The surface this binder covers is a spread of beta strands and their connecting loops on a TriTu family immunity protein from Parasphingorhabdus sp. It mixes charged side chains with exposed nonpolar and aromatic ones. The binder, a miniprotein of 73 residues, lays two helices across it.

Target sequence: MKNDVETFVSWLKQFELALPDDVASKITVGPASSNRSAYIDLEAVDGRMGRLILHEFGGATAEIFDCNGEQLDLSLAVKKMGGWERVSSEKFDEAFEPFTNLFLTSESTI

Starting binder sequence: PSEKFIRATAAAKEINDETSAEFDRRVAELLAELRRTGDVELYNRKLYQAYIEVVALEMSLVPAAAKRILGEN

Predicted structure:
């Protein structure tokens, strides 16, 4: 029914530990609310930024921006995360791998 | 981390705080309606719709702020 945001924060911390040294990150736990969220913000050395967020109620969303602020196409990754639907904590690796792989393997173009 | 990253993450947090507060306001209204009507199915439908609307707002505002900050070259 609700997403397990505490387990998501733990998952984010493990993901953060595995990041390349040249990727900056910040994990934030949102305020106490009826729909608490947690998220990670990422910055690659080439200026790309990424964001992955999970809310207690509903699903996950993600964004990747190139160094000029234009969004990359994440439609496949969003579909694999289940859109607006709950993400079971047992499936976090599977659900979020498309996002994490896309961010870590993408390169900005001039 | 870059100054643009620090600013972008601060903006995203401010927006998330604001949309969290907006969702709480809508939940309070839906709970008041539920108390008047007793209609749990309607409450659940409106709650889901409120979630969609508030997250869609966040998904509009956070990218717009990031684009503004990153485009300041």

Every structure and every effect on binding described here comes from computation, with nothing measured at the bench. A script chooses the substitutions and applies them to the working design, meaning the best sequence found so far.

Q: Binder Ala56 only grazes target Trp84, while binder Lys67 rests against target Gly69 and forms a salt bridge with Glu70. What does Ala56→Asn/Lys67→Ile do?

A: Predicted binding is about the same, so the starting sequence remains the working design. Asn56 makes fuller contact with Trp84, and Ile67 trades the lysine's partners for target Phe65. The new contacts may offset the lost salt bridge, or neither change may matter much.

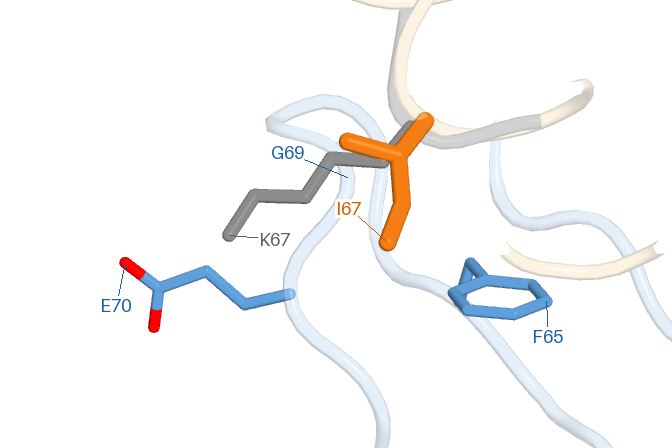
Lys67→Ile, with the old side chain in gray, the new one in orange, and target Phe65, Gly69 and Glu70 in blue. Each close-up shows one of several predicted models, with close polar atoms joined by dashes; a bond that most other predictions lack is treated as absent in the text.

Q: Phe5, in the binder's first helix, lies across target strand residues Ala24, Ser25, Asp41, Leu42, Glu43 and Met49. How does Phe5→Ile fare?

A: It is predicted to weaken binding. Of those partners, Ile5 keeps only Glu43. Elsewhere, binder Ala12 meets target Arg51, but binder Ser2 loses a hydrogen bond to Glu43 and binder Pro63 parts from target Glu63. Isoleucine is hydrophobic too, but its compact, branched shape probably cannot cover what the flat ring does.

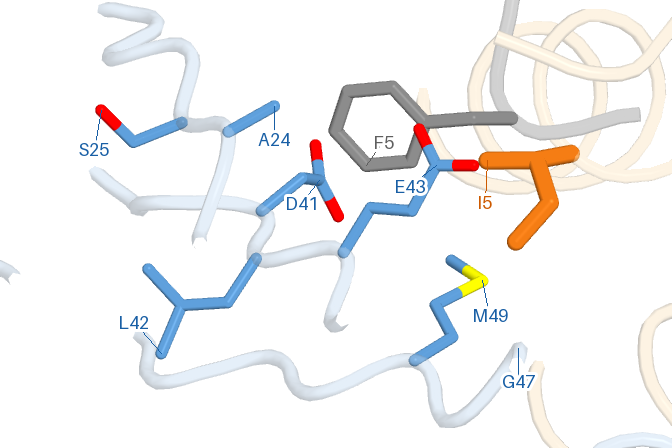
Phe5→Ile among target residues including Ala24, Asp41, Glu43 and Met49.

Q: Binder Lys67, in the second helix, touches the target loop at Gly69 and pairs with Glu70. What comes of Lys67→Gln?

A: The prediction hardly moves. Gln67 gives up the salt bridge, stays against Gly69 and hydrogen bonds to its backbone. With isoleucine also tolerated in the earlier pair, the positive charge looks dispensable.

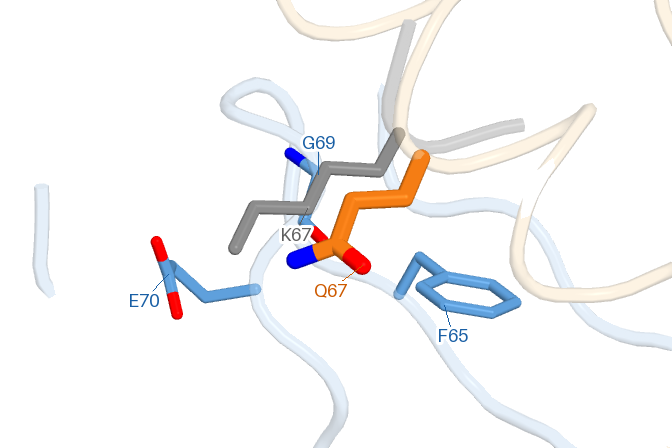
Lys67→Gln beside target Phe65, Gly69 and Glu70.

Q: Near the end of the second helix, binder Leu70 contacts target Met49, Phe65 and Gly69. What happens with Leu70→Tyr?

A: There is no clear predicted gain or loss. Tyr70 keeps Met49, lets go of Phe65 and Gly69, and forms a hydrogen bond with target Glu43. This looks like an even exchange of packing for a polar contact.

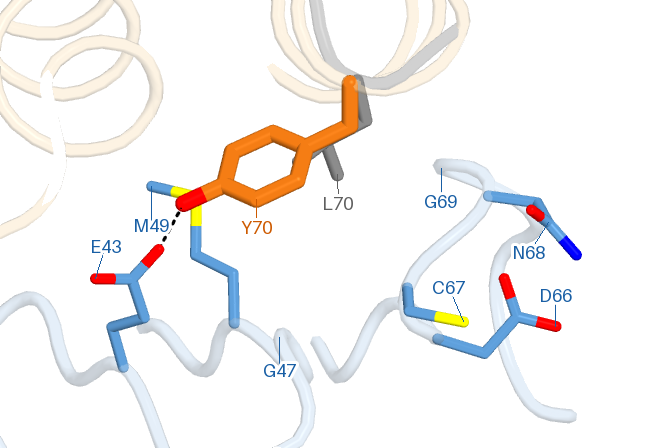
Leu70→Tyr with target Glu43, Met49 and the loop from Asp66 to Gly69.

Q: Binder Lys13, in the first helix, just brushes target Tyr39. What is the effect of Lys13→Arg?

A: The result is a predicted loss, and the lysine stays. Arg13 carries the same charge and makes the same marginal contact with Tyr39, so the contacts do not explain the difference.

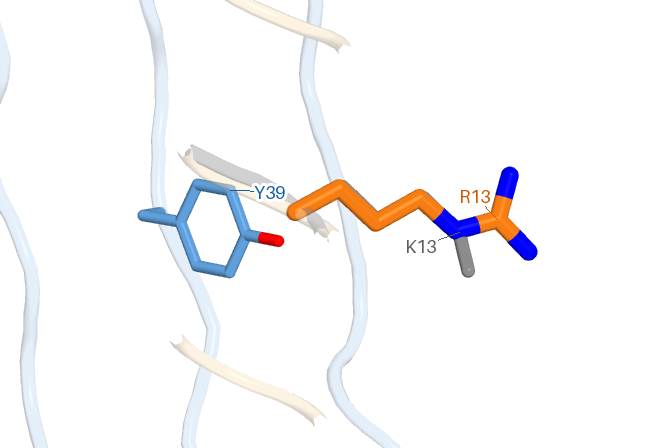
Lys13→Arg next to target Tyr39.

Q: Ser2, in the binder's opening loop, hydrogen bonds to target Glu43 through both backbone and side chain, and binder Asp17 leans on target Pro31. Where does Ser2→Lys/Asp17→Val lead?

A: To a large predicted loss. Lys2 scarcely reaches Glu43, despite their opposite charges, while Val17 still meets Pro31. The binder shifts on the target, and its Leu70 leaves target Gly69. Losing the serine's hydrogen bonds is a plausible cause, though the valine could share the blame.

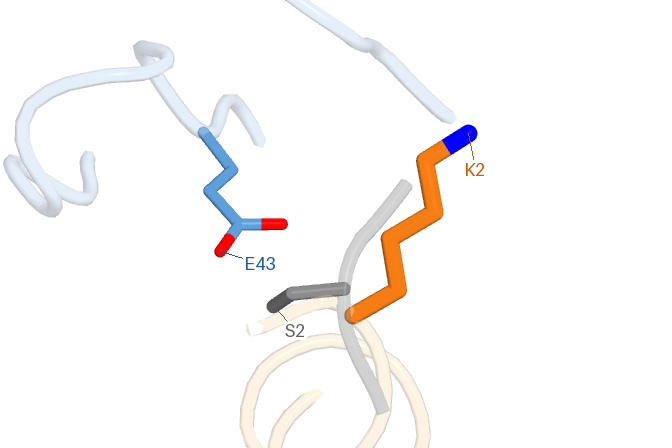
Ser2→Lys alongside target Glu43.

Q: The ring of binder Phe5 spans the target patch around Ala24, Asp41, Glu43 and Met49. What does Phe5→Asp do?

A: It is predicted to diminish binding sharply. The binder can no longer be placed reliably, so there are no new contacts to read. Aspartate removes the ring and would bring a negative charge close to Asp41 and Glu43, probably adding repulsion to lost packing.

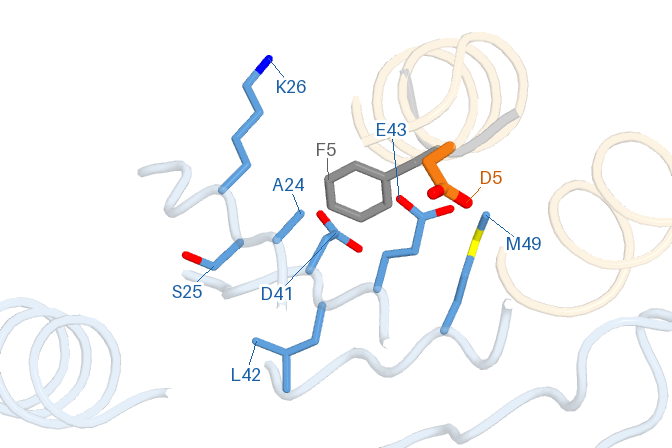
Phe5→Asp laid onto the working design's pose, with target Ala24, Asp41, Glu43 and Met49 among the residues drawn.

Q: Binder Phe23 sits against target loop residues Ser34 and Asn35, and binder Glu58 forms a salt bridge with target Arg51. How does Phe23→Tyr/Glu58→Arg turn out?

A: The predicted loss is large, and the modelled complex is too uncertain to interpret. Reversing the charge at position 58 would set one arginine against another, which seems the likelier problem. The hydroxyl added at position 23 is not tested separately, however.

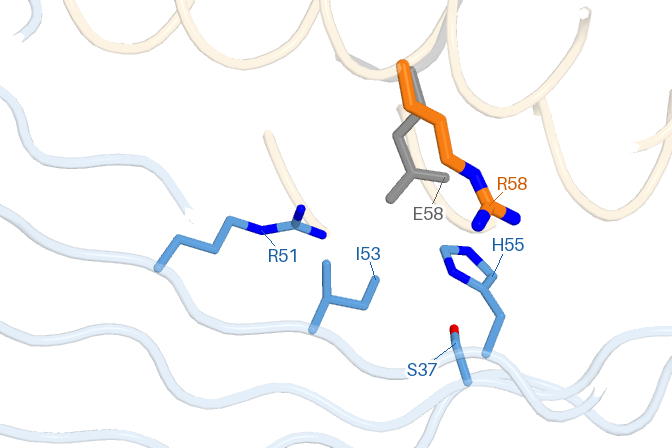
Glu58→Arg overlaid on the working design's pose, near target Ser37, Arg51, Ile53 and His55.

Q: Binder Leu47, in the second helix, touches target loop residue Phe57. What about Leu47→Val?

A: Predicted binding holds steady, and the working design is still the starting sequence. Val47 also reaches Phe57, suggesting that a smaller nonpolar side chain is enough here.

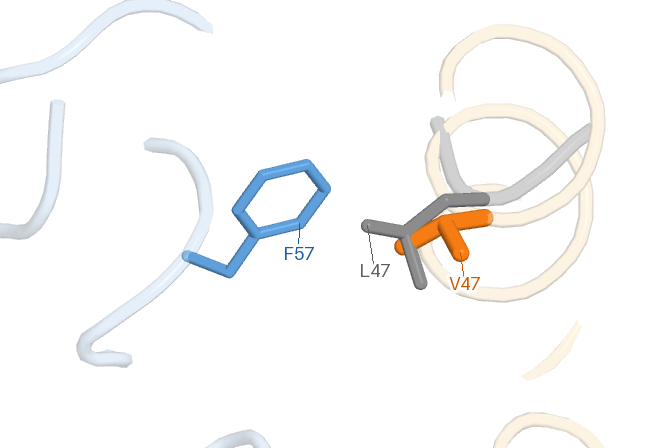
Leu47→Val beside target Phe57.

Q: Binder Tyr51 nestles among target His55, Phe57, Gly58 and Trp84, and hydrogen bonds to the backbone of Gly59. What follows from Tyr51→Phe?

A: It is predicted to strengthen binding, and this becomes the working design. Phe51 loses the hydrogen bond and the His55 contact, keeps Phe57, Gly58 and Trp84, and adds target Asn35. New hydrogen bonds link binder Asp24 to target Ser33 and binder Glu58 to target His55. A hydroxyl must shed water to enter an interface, and this one may not repay that cost. Removing it may also let the ring settle more comfortably.

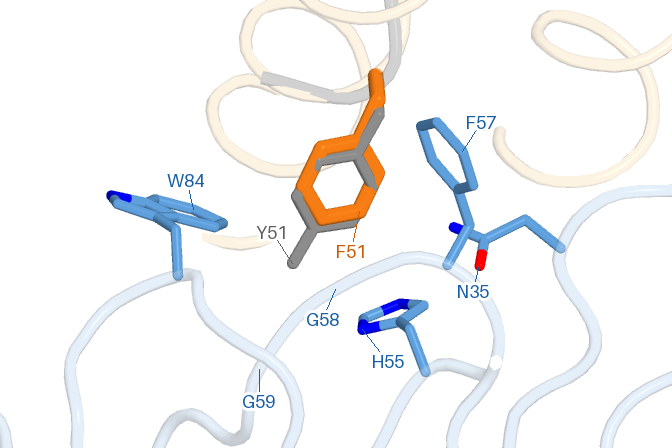
Tyr51→Phe amid target Asn35, His55, Phe57, Gly58, Gly59 and Trp84.

Q: In the new working design, binder Ser2 hydrogen bonds to target Glu43, and binder Met59 contacts target Thr61. What does Ser2→Asp/Met59→Phe bring?

A: Little change in predicted binding, so neither substitution is kept. Asp2 retains the backbone hydrogen bond but puts a like charge beside Glu43. Phe59 reaches target Ile53, His55, Ala60 and Trp84 as well as Thr61. Other contacts rearrange, with binder Phe5 losing target Ala24 and Ser25, and binder Phe23 moving from target Ser34 to His55. The broader packing and the repulsion may cancel out.

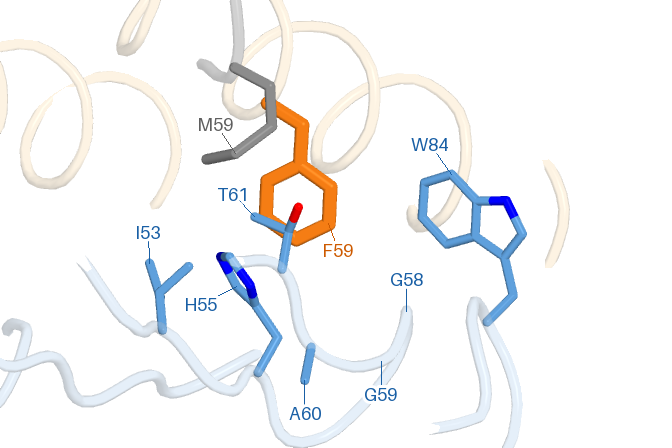
Met59→Phe with target residues including Ile53, His55, Thr61 and Trp84.

Q: Binder Phe5 covers its strand patch, sharing target Met49 with binder Leu70, which also touches target Phe65 and Gly69. How does Phe5→Asn/Leu70→Trp fare?

A: The pair is predicted to weaken binding greatly. Asn5 holds only Glu43 and Met49, Trp70 keeps Met49 and Gly69 without Phe65, and binder Ser20 slips off target Pro31. The two effects cannot be separated, but the earlier substitutions at position 5 point to the missing phenyl ring.

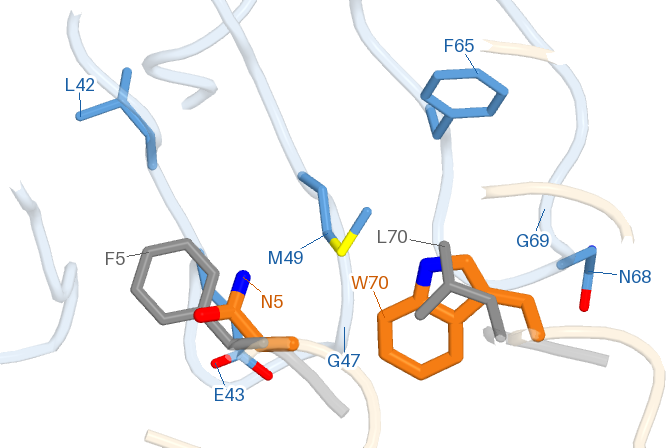
Phe5→Asn/Leu70→Trp around target Glu43, Met49, Phe65 and Gly69.

Q: In the second helix, binder Pro63 meets target Glu63, Phe65 and Gln71, and binder Ala66 also touches Phe65. What happens with Pro63→Arg/Ala66→Val?

A: Together they are predicted to boost binding, and both join Phe51 in the working design. Arg63 keeps the proline's partners and adds a salt bridge to target Glu63, while Val66 stays on Phe65. The recently gained hydrogen bonds to target Ser33 and His55 disappear. The charge pair, a larger nonpolar group against Phe65 and the removal of a proline from a helix could each help, and neither substitution can claim the credit alone.

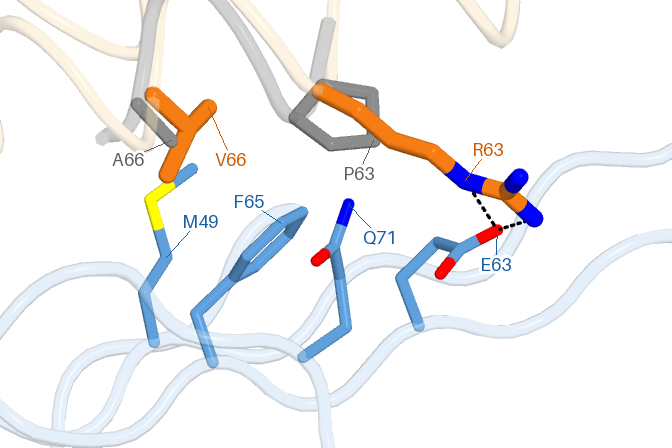
Pro63→Arg/Ala66→Val facing target Met49, Glu63, Phe65 and Gln71.

Q: Binder Met59 rests on target strand residue Thr61. What is the effect of Met59→Arg?

A: Modelled binding stays level, and the methionine remains. Arg59 keeps Thr61 and forms its own salt bridge with target Glu63. Binder Arg63 already pairs with that glutamate, so another positive partner may have little to add.

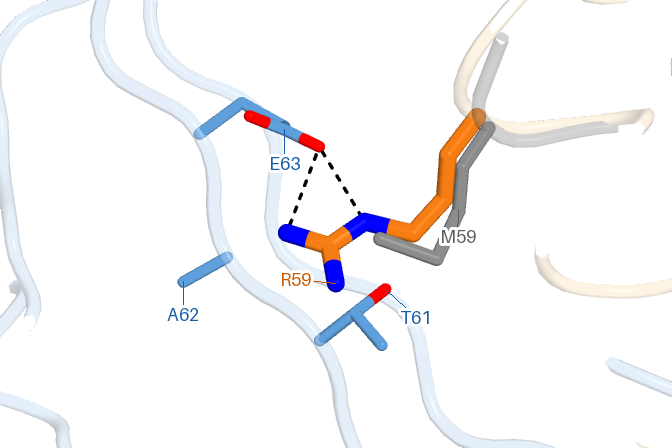
Met59→Arg near target Thr61, Ala62 and Glu63.

Q: Binder Pro1 makes glancing contact with target Ala24 and Glu43, as binder Lys13 does with target Thr28 and Tyr39. What comes of Pro1→Gln/Lys13→Ala?

A: The prediction is essentially unchanged, and the pair is set aside. Gln1 settles against Ala24, Ala13 remains at the fringe of Tyr39, and binder Lys67 lies more closely along target Glu70. The lysine at position 13 seems to contribute little directly, which leaves the earlier predicted loss with arginine unexplained.

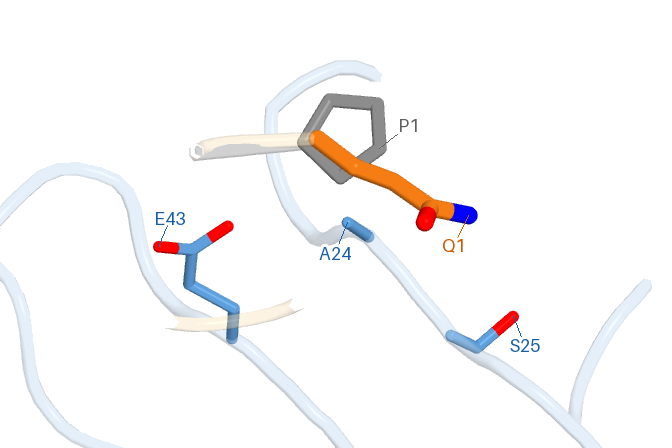
Pro1→Gln beside target Ala24, Ser25 and Glu43.

Q: Binder Val27 skims target Ser34, and binder Tyr48 now lies against target Trp84. How does Val27→Ser/Tyr48→Arg turn out?

A: It roughly ties with the working design in predicted binding and is not adopted. Ser27 stays marginal to Ser34, while Arg48 replaces the ring contact with a hydrogen bond to the backbone of Trp84. Position 48 may be able to engage this loop in either way.

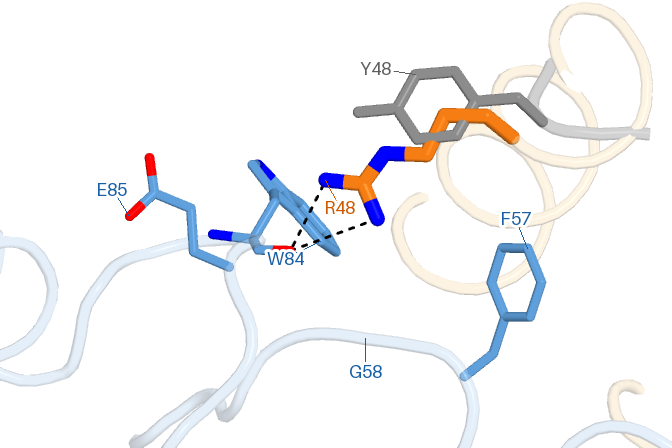
Tyr48→Arg with target Phe57, Gly58, Trp84 and Glu85.

Q: Binder Leu42, in the second helix, has no consistent contact with the target. What does Leu42→Ala do?

A: It leaves predicted binding much as it was, and the leucine is retained. Ala42 likewise stays clear of the target. Binder Asp17 loses touch with target Pro31, apparently at little cost.

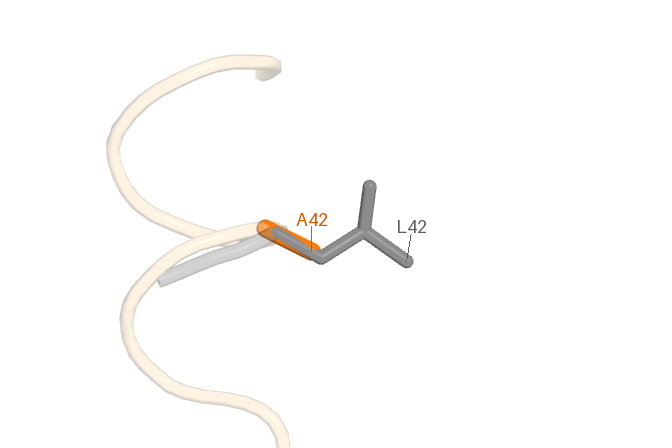
Leu42→Ala on the binder, with no target residue close enough to draw.

The best design overall carries Tyr51→Phe/Pro63→Arg/Ala66→Val. It shows a predicted gain in binding over the start, and its interface is modelled with confidence.

Final binder sequence: PSEKFIRATAAAKEINDETSAEFDRRVAELLAELRRTGDVELYNRKLYQAFIEVVALEMSLVRAAVKRILGEN

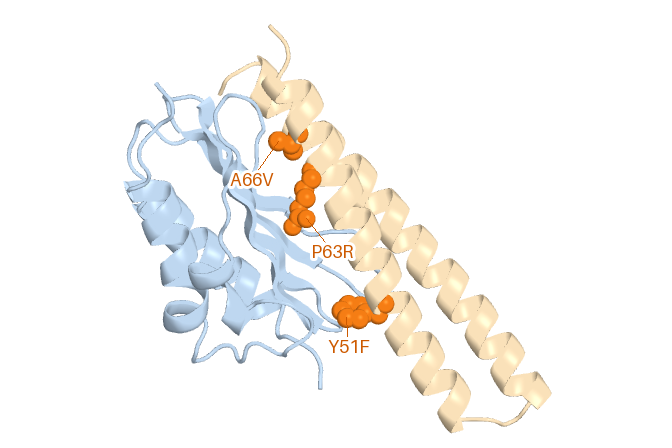
The whole final complex, with the target in pale blue, the binder in pale orange, and the side chains from Tyr51→Phe/Pro63→Arg/Ala66→Val as orange spheres.

For this target, the predictions favor a broad aromatic ring at binder position 5, over the strands bearing Ala24, Asp41, Glu43 and Met49. Every design that replaces this phenylalanine fares worse. Nearby, they favor keeping a small hydrogen bonding residue at position 2 for target Glu43, though that evidence comes from paired substitutions. Binder Asn16 and Asp24 add modelled hydrogen bonds to target Ser37 and Ser34, but their importance is untested.

Along the second helix, the predictions prefer phenylalanine to tyrosine at position 51, beside target Phe57 and Trp84. They also favor arginine at 63 together with valine at 66, offering a positive charge to target Glu63 and a nonpolar surface to Phe65. Binder positions 47, 48, 59, 67 and 70 touch the target yet accept other side chains, and a new hydrogen bond or salt bridge there need not bring a predicted gain.

The changes the predictions discourage are a smaller or acidic residue at position 5, arginine at 13, and the pairs Ser2→Lys/Asp17→Val and Phe23→Tyr/Glu58→Arg. The salt bridge from binder Glu58 is absent from the final interface, so the likely lesson there is to avoid placing a positive charge opposite target Arg51.